# Nanobody design against a DUF6894 domain-containing protein

The target was a DUF6894 domain-containing protein, possibly just one domain of it: MRYYFDIADDFLAVSDSEGTEYASLEVATKEAIIAVTSIARDVFTSKGSQVTVTVRNEDRPLFEMTVRMARRQLD

The starting binder was a nanobody (VHH): QVQLQESGGGLVQAGGSLRLSCAASGNISGSSPTGWYRQAPGKEREFVAGIVFIIKSYADSVKGRFTISRDNAKNTVYLQMNSLKPEDTAVYYCAAYRFGREGDYWGQGTQVTVSS

Backbone model:
Amino acid sequence: MRYYFDIADDFLAVSDSEGTEYASLEVATKEAIIAVTSIARDVFTSKGSQVTVTVRNEDRPLFEMTVRMARRQLD
Amino acid sequence: QVQLQESGGGLVQAGGSLRLSCAASGNISGSSPTGWYRQAPGKEREFVAGIVFIIKSYADSVKGRFTISRDNAKNTVYLQMNSLKPEDTAVYYCAAYRFGREGDYWGQGTQVTVSS
């Protein structure tokens, strides 16, 4: 089945217009996790504190996943 | 520093094909949104296609005719342009962005001319 990934942080939003065929939603979800966590590293080593991926099929959005980093000073 | 170098532009007859390349150097990777914009004389610059990771985006006017791809080993993004039309005549610019910050990077542009 074909799935689409949209990714956004505070500075950029990109939309998937081509999509990719995956054997299952489980496989597509693992790919989305890899993508958003890889981008999160760039976001957190820069000026951002969160990034979100939205997973869609051809008909509708299914769910979104957000990676957030928060820093709290101790002492 | 980021540097983007376009190549592959030229003159082609309508219905023909061209492949543009954008070689990136510096702190730009597959997790950096990279893509193509174009500007025809007297027109505003418009988005053509973009890629980040496995995510690909296209302007409606090129969808189905143009294909964007990335070779991570060469840090190069390609735009395969098929079924070219005179309306595709423009200077094509490679652009790159990084998540988590403002700012963009641009190449010098490459001319594409489609004759009827």

All structures and outcomes here were computed, and none was tested in an assay. Numbering runs sequentially along each chain, without an antibody scheme.

The nanobody began across the target's strands and a neighbouring helix. In CDR1, S31 hydrogen-bonded to target D42. In CDR2, F53 rested on target helix residue A35, while residues 56 to 58 followed the target's S15–E18 loop. In CDR3, F99 lay against target I7, D9, L12, V14 and I39.

Each mutant was compared with the parent, the best design up to that point. Swaps always refer to binder residues.

## The helix face and its flanking loops

F53→L, in CDR2, likely favored complex formation in the model, and this mutant became the parent. Phenylalanine had packed against target A35, whereas leucine reached both A35 and I39. A smaller, branched side chain may fit this hydrophobic stretch of helix better than a flat ring.

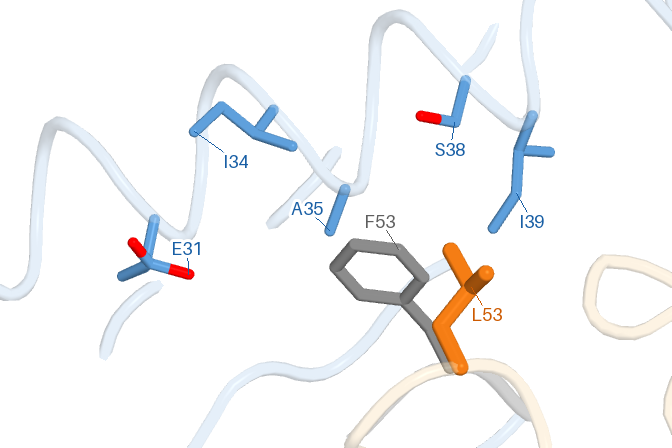
F53→L beside target A35, S38 and I39, with the old side chain gray, the new one orange and target residues blue. Only one of the repeated predictions is pictured each time, with dashes for its possible hydrogen bonds; the text follows the consensus of the predictions, so the two can differ.

For R98→W, in CDR3, the predicted call was reduced binding, so it was dropped. Arginine had only grazed target L12, and tryptophan found no stable partner. Binder S29, S31 and V52 gained helix contacts, but binder P33 lost target V14, F99 lost target I7, and K56 lost its backbone bond to target E18. The cost may have come from this shift in seating.

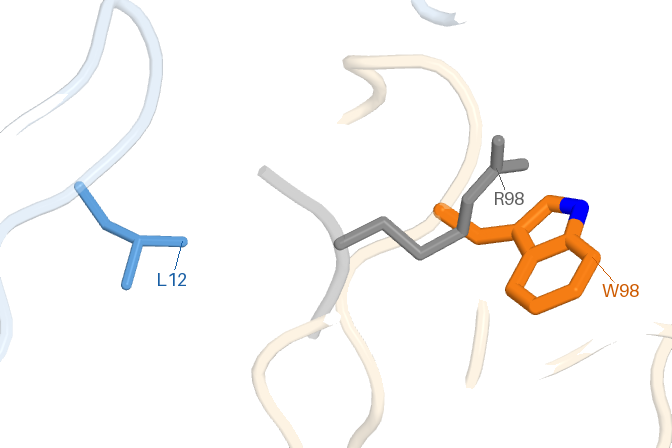
R98→W near target L12.

In the modelled complex, the CDR2 mutant K56→D bound far less favorably than the parent and was discarded. Lysine had lain against target E18, its backbone bonding to target S17 and E18. With aspartate, the nanobody could not be placed reliably. Repulsion from E18 and the acidic loop around it is a plausible cause.

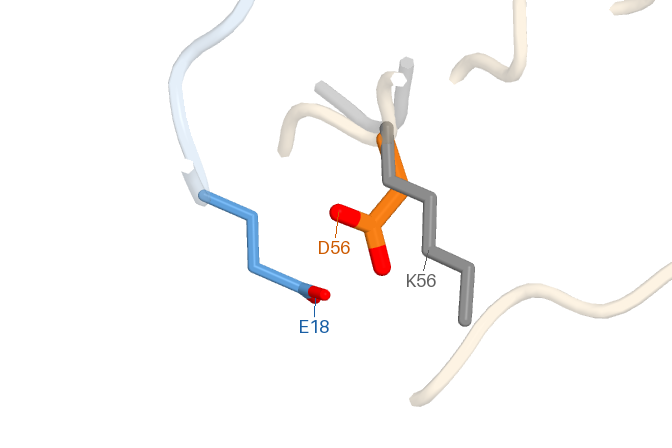
K56→D beside target E18, with the mutant laid onto the parent's pose.

With L53→Y applied, binding was expected to weaken sharply, and leucine stayed. Tyrosine kept target A35 and hydrogen-bonded to target E31, but gave up target I39, while binder F99 lost target V14. As with phenylalanine, a rigid ring seemed to suit this spot poorly, even with an added hydrogen bond.

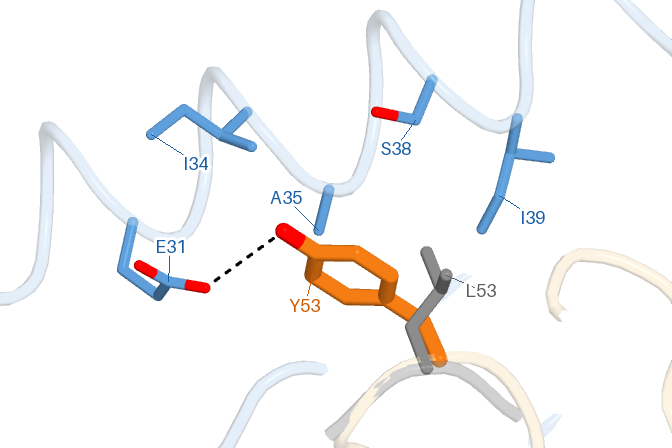
L53→Y beside target E31, A35 and I39.

What S31→N did in CDR1 was boost predicted binding, and it was carried forward. Serine had hydrogen-bonded to target D42, and asparagine bonded to both S38 and D42. Its longer amide side chain can donate and accept hydrogen bonds, which probably let it bridge adjacent turns of the helix.

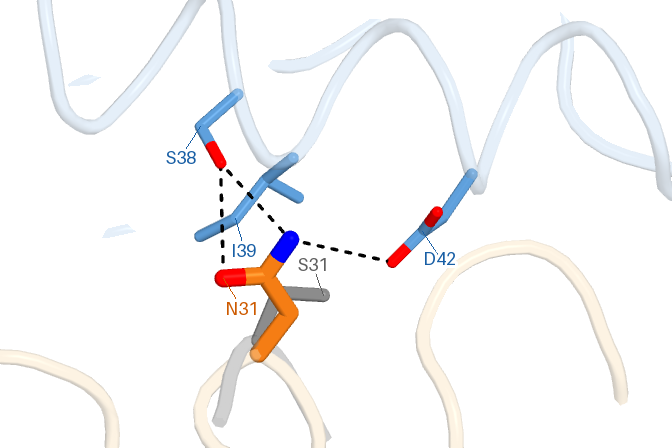
S31→N beside target S38, I39 and D42.

## The strand surface and its edges

P33→L in CDR1, together with Y97→L and R98→Y in CDR3, probably improved binding in the model, giving a new parent. L33 kept proline's contacts with target L12 and V14, L97 stayed on target L12, and Y98 brushed target F11 and L12. Binder N31, Y58 and F99 gained packing, the last against target A8, although K56 and G100 lost some backbone bonds. The leucines may have fitted the hydrophobic strands more snugly, but no swap could be credited individually.

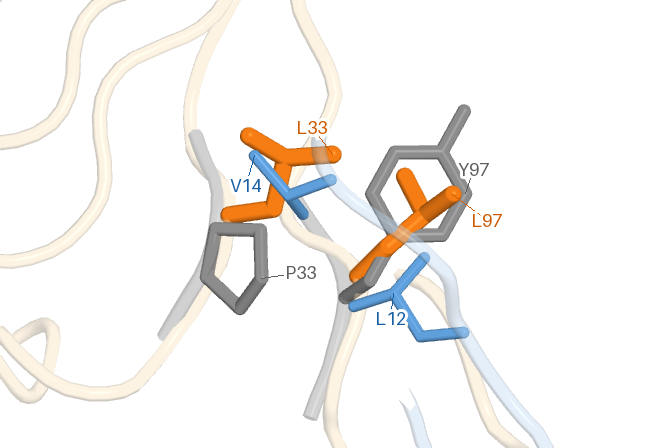
P33→L and Y97→L beside target L12 and V14.

Combining L53→I, I54→V and S57→P in CDR2 with F99→Y in CDR3 likely disfavored the modelled complex heavily, and the set was dropped. I53 kept leucine's partners and V54 reached target F5, but proline lost serine's hydrogen bond to the backbone of target S15. Y99 hydrogen-bonded to target D9 and left target I7, A8, V14 and I39, while binder G100 lost its bonds to target D9 and K47. The displaced ring was a plausible culprit, though not an isolated one.

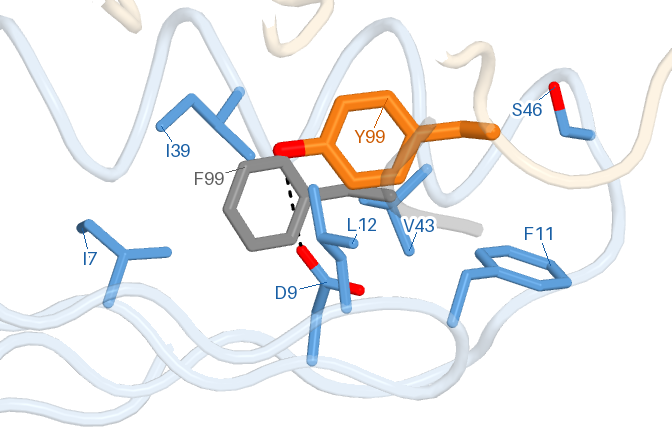
F99→Y among target I7, D9, F11, L12, I39, V43 and S46.

The prediction for I54→H, in CDR2, was essentially unchanged binding, so the parent stood. Isoleucine had only skimmed target T20 and Y22. Histidine packed against target F5 and hydrogen-bonded to Y22, and framework K63 reached target S17. These extra contacts brought no clear benefit.

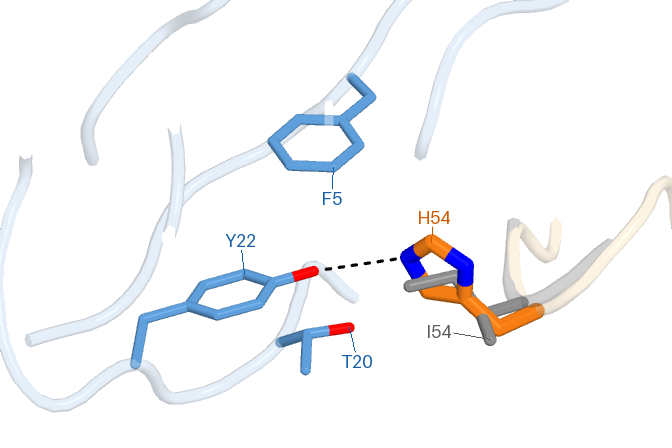
I54→H beside target F5, T20 and Y22.

In the computed complex, a mutant carrying L33→V, I55→L, Y98→W and F99→L bound much less favorably than the parent and was set aside. V33 and L55 kept their predecessors' partners. W98 moved onto target D9, L12, I39 and V43, partly where binder F99 had been, and L99 had no lasting contact. Tryptophan apparently could not stand in for the missing phenylalanine, though the swaps were not separated here.

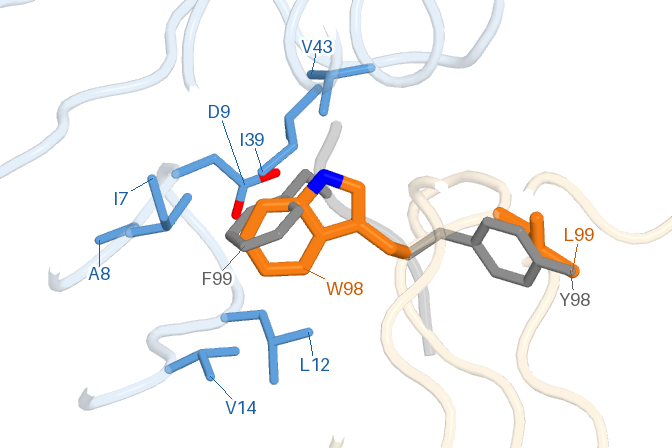
F99→L and Y98→W near target I7, D9, L12, V14, I39 and V43, with the parent laid onto the new pose.

With G30→I applied in CDR1, predicted binding persisted about unchanged, and the swap was not taken up. Neither residue made steady contact with the target, so the added hydrophobic bulk presumably had nothing to rest against.

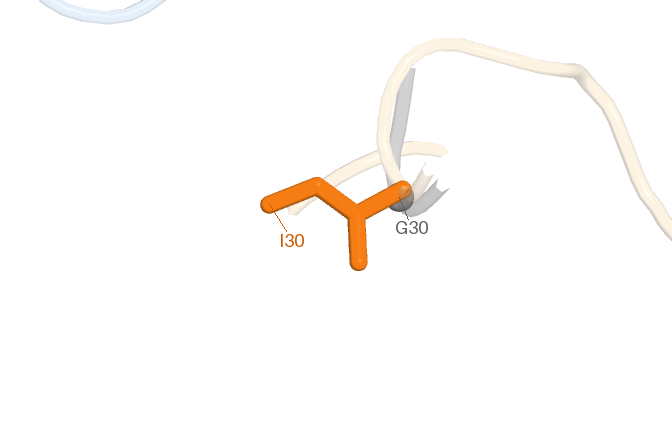
G30→I, with no target residue close enough to be drawn.

What F99→L did on its own was greatly reduce predicted binding, so phenylalanine stayed. Leucine held target D9 and L12 but lost I7, A8, V14 and I39. Binder L97 and E102 also came off target L12 and F11, respectively. Leucine seemed too small to span the space between strands and helix, and its neighbours may have loosened as a result.

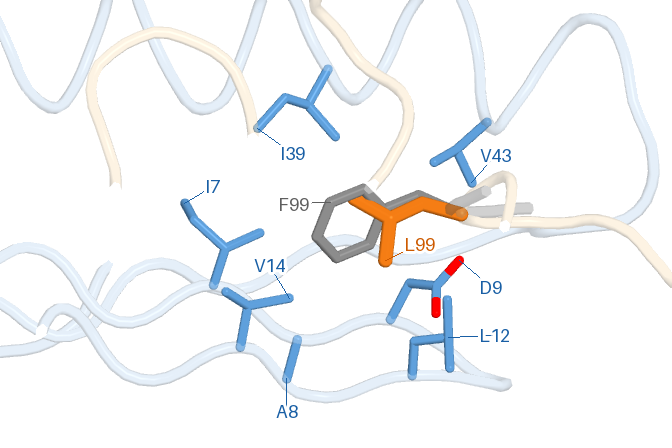
F99→L among target I7, A8, D9, L12, V14 and I39.

I55→L and Y58→F in CDR2, made with F99→W, probably impaired binding in the model and were not kept. L55 retained target F5, I7 and D16, and W99 kept all of phenylalanine's partners while adding target V43. F58, lacking the hydroxyl, lost its hydrogen bond to target E18. The CDR3 tip also rearranged, gaining bonds to target S46 and losing the one to target G48. Either the missing hydroxyl or the bulkier ring could have contributed.

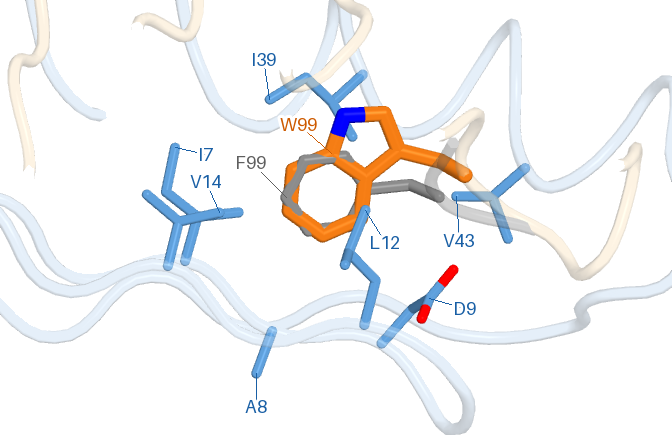
F99→W among target I7, D9, L12, V14, I39 and V43.

## The CDR3 tip and the helix rim

E102→D, in CDR3, likely left modelled complex formation unaffected, and the parent remained. Both acidic side chains packed against target F11, suggesting that this contact did not depend on exact length.

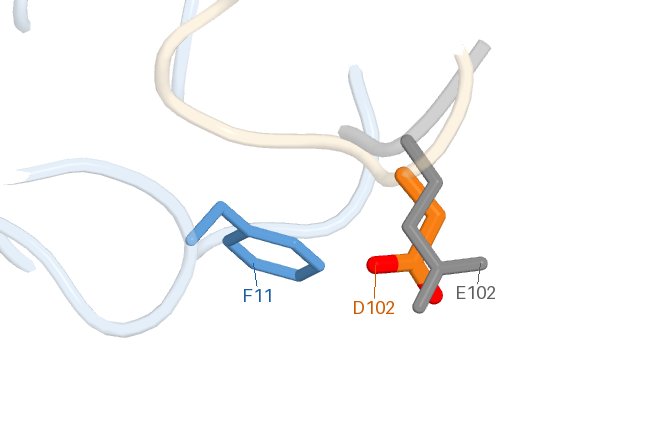
E102→D beside target F11.

For N31→Q, I54→V, G100→H and R101→K together, the predicted call was severely reduced binding, and none was retained. Glutamine still touched the helix but lost asparagine's hydrogen bonds to target S38 and D42. Histidine bonded to target S46, yet gave up glycine's backbone bonds to target D9, K47 and G48. V54 and K101 picked up target F5 and F11, respectively. Losing either hydrogen-bond network could explain the drop.

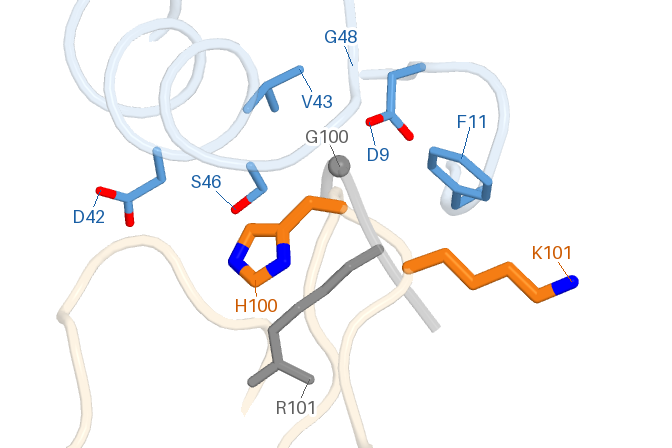
G100→H and R101→K near target D9, F11, S46 and G48.

In the modelled complex, the mutant with G30→I, L53→R, E102→P and G103→E bound more favorably than the parent and replaced it. R53 kept target A35 and traded packing on I39 for a hydrogen bond to S38, perhaps because its flexible chain could follow the helix. P102 stayed on target F11. E103 formed a salt bridge with target K47, where glycine had offered nothing. I30 again had no partner and had been neutral alone, so the gain probably lay among the other swaps.

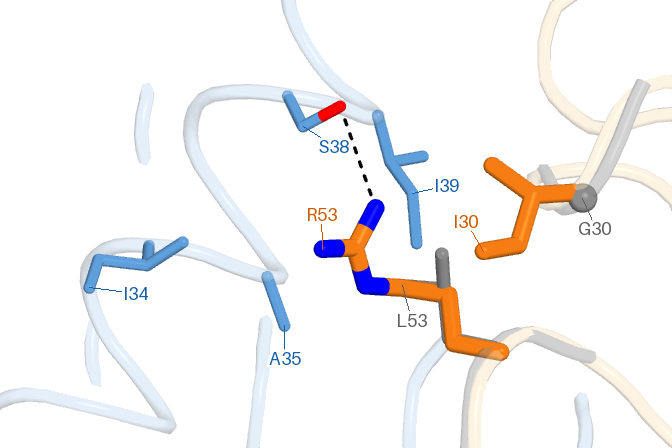
L53→R and G30→I, with target I34, A35, S38 and I39.

With N31→S applied, binding was expected to weaken, and asparagine stayed. Serine kept a hydrogen bond to target D42 but lost those to S38, along with the packing on target I39. This reversal supported the earlier inference that asparagine bridges the helix turns.

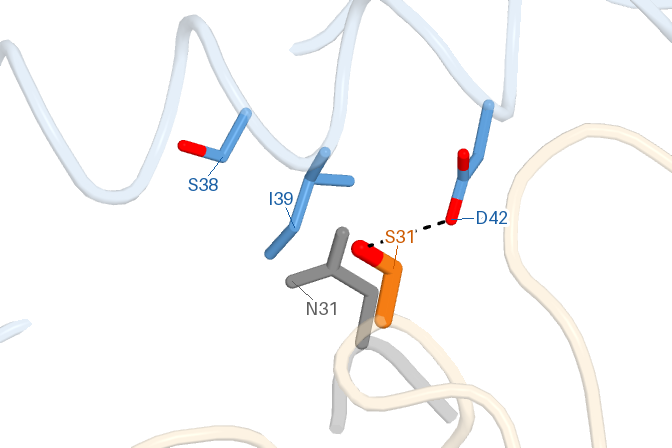
N31→S beside target S38, I39 and D42.

## What the target wants

The best design overall was the G30→I, L53→R, E102→P, G103→E mutant: QVQLQESGGGLVQAGGSLRLSCAASGNISINSLTGWYRQAPGKEREFVAGIVRIIKSYADSVKGRFTISRDNAKNTVYLQMNSLKPEDTAVYYCAALYFGRPEDYWGQGTQVTVSS

It also carried S31→N, P33→L, Y97→L and R98→Y. It was predicted to bind far better than the starting nanobody, with a confidently modelled interface.

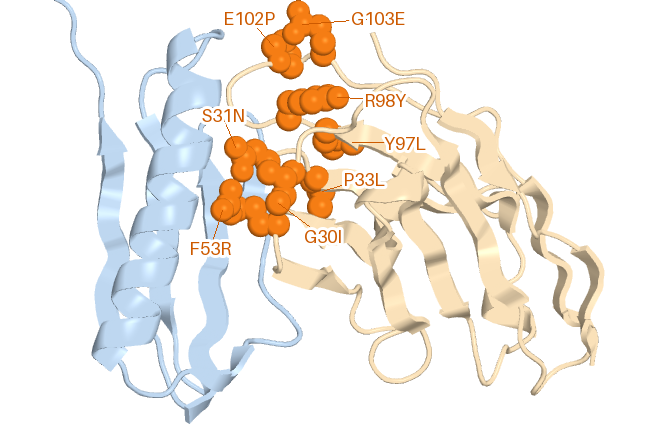
The final complex, with the target pale blue, the binder pale orange and side chains that differ from the start as orange spheres.

The predictions favored phenylalanine at binder position 99, spanning the target's strands and I39, with aliphatic residues at 33, 55 and 97 covering the nearby strand surface. On the helix, they favored asparagine at 31 to bridge target S38 and D42, and leucine or arginine at 53 over an aromatic ring. Along the target's S15–E18 loop, they favored lysine over aspartate at 56. Binder S57, Y58 and G100 supplied hydrogen bonds that looked worth preserving, although each was only changed alongside other swaps. Glutamate at 103 complemented target K47 but was never tested alone. Positions 30, 54 and 102 tolerated some variation.

The clearest things to avoid, by these predictions, were aspartate at 56, leucine at 99, tyrosine at 53 and tryptophan at 98. A new hydrogen bond was no guarantee of improvement, especially when packing at the centre of the interface was lost with it.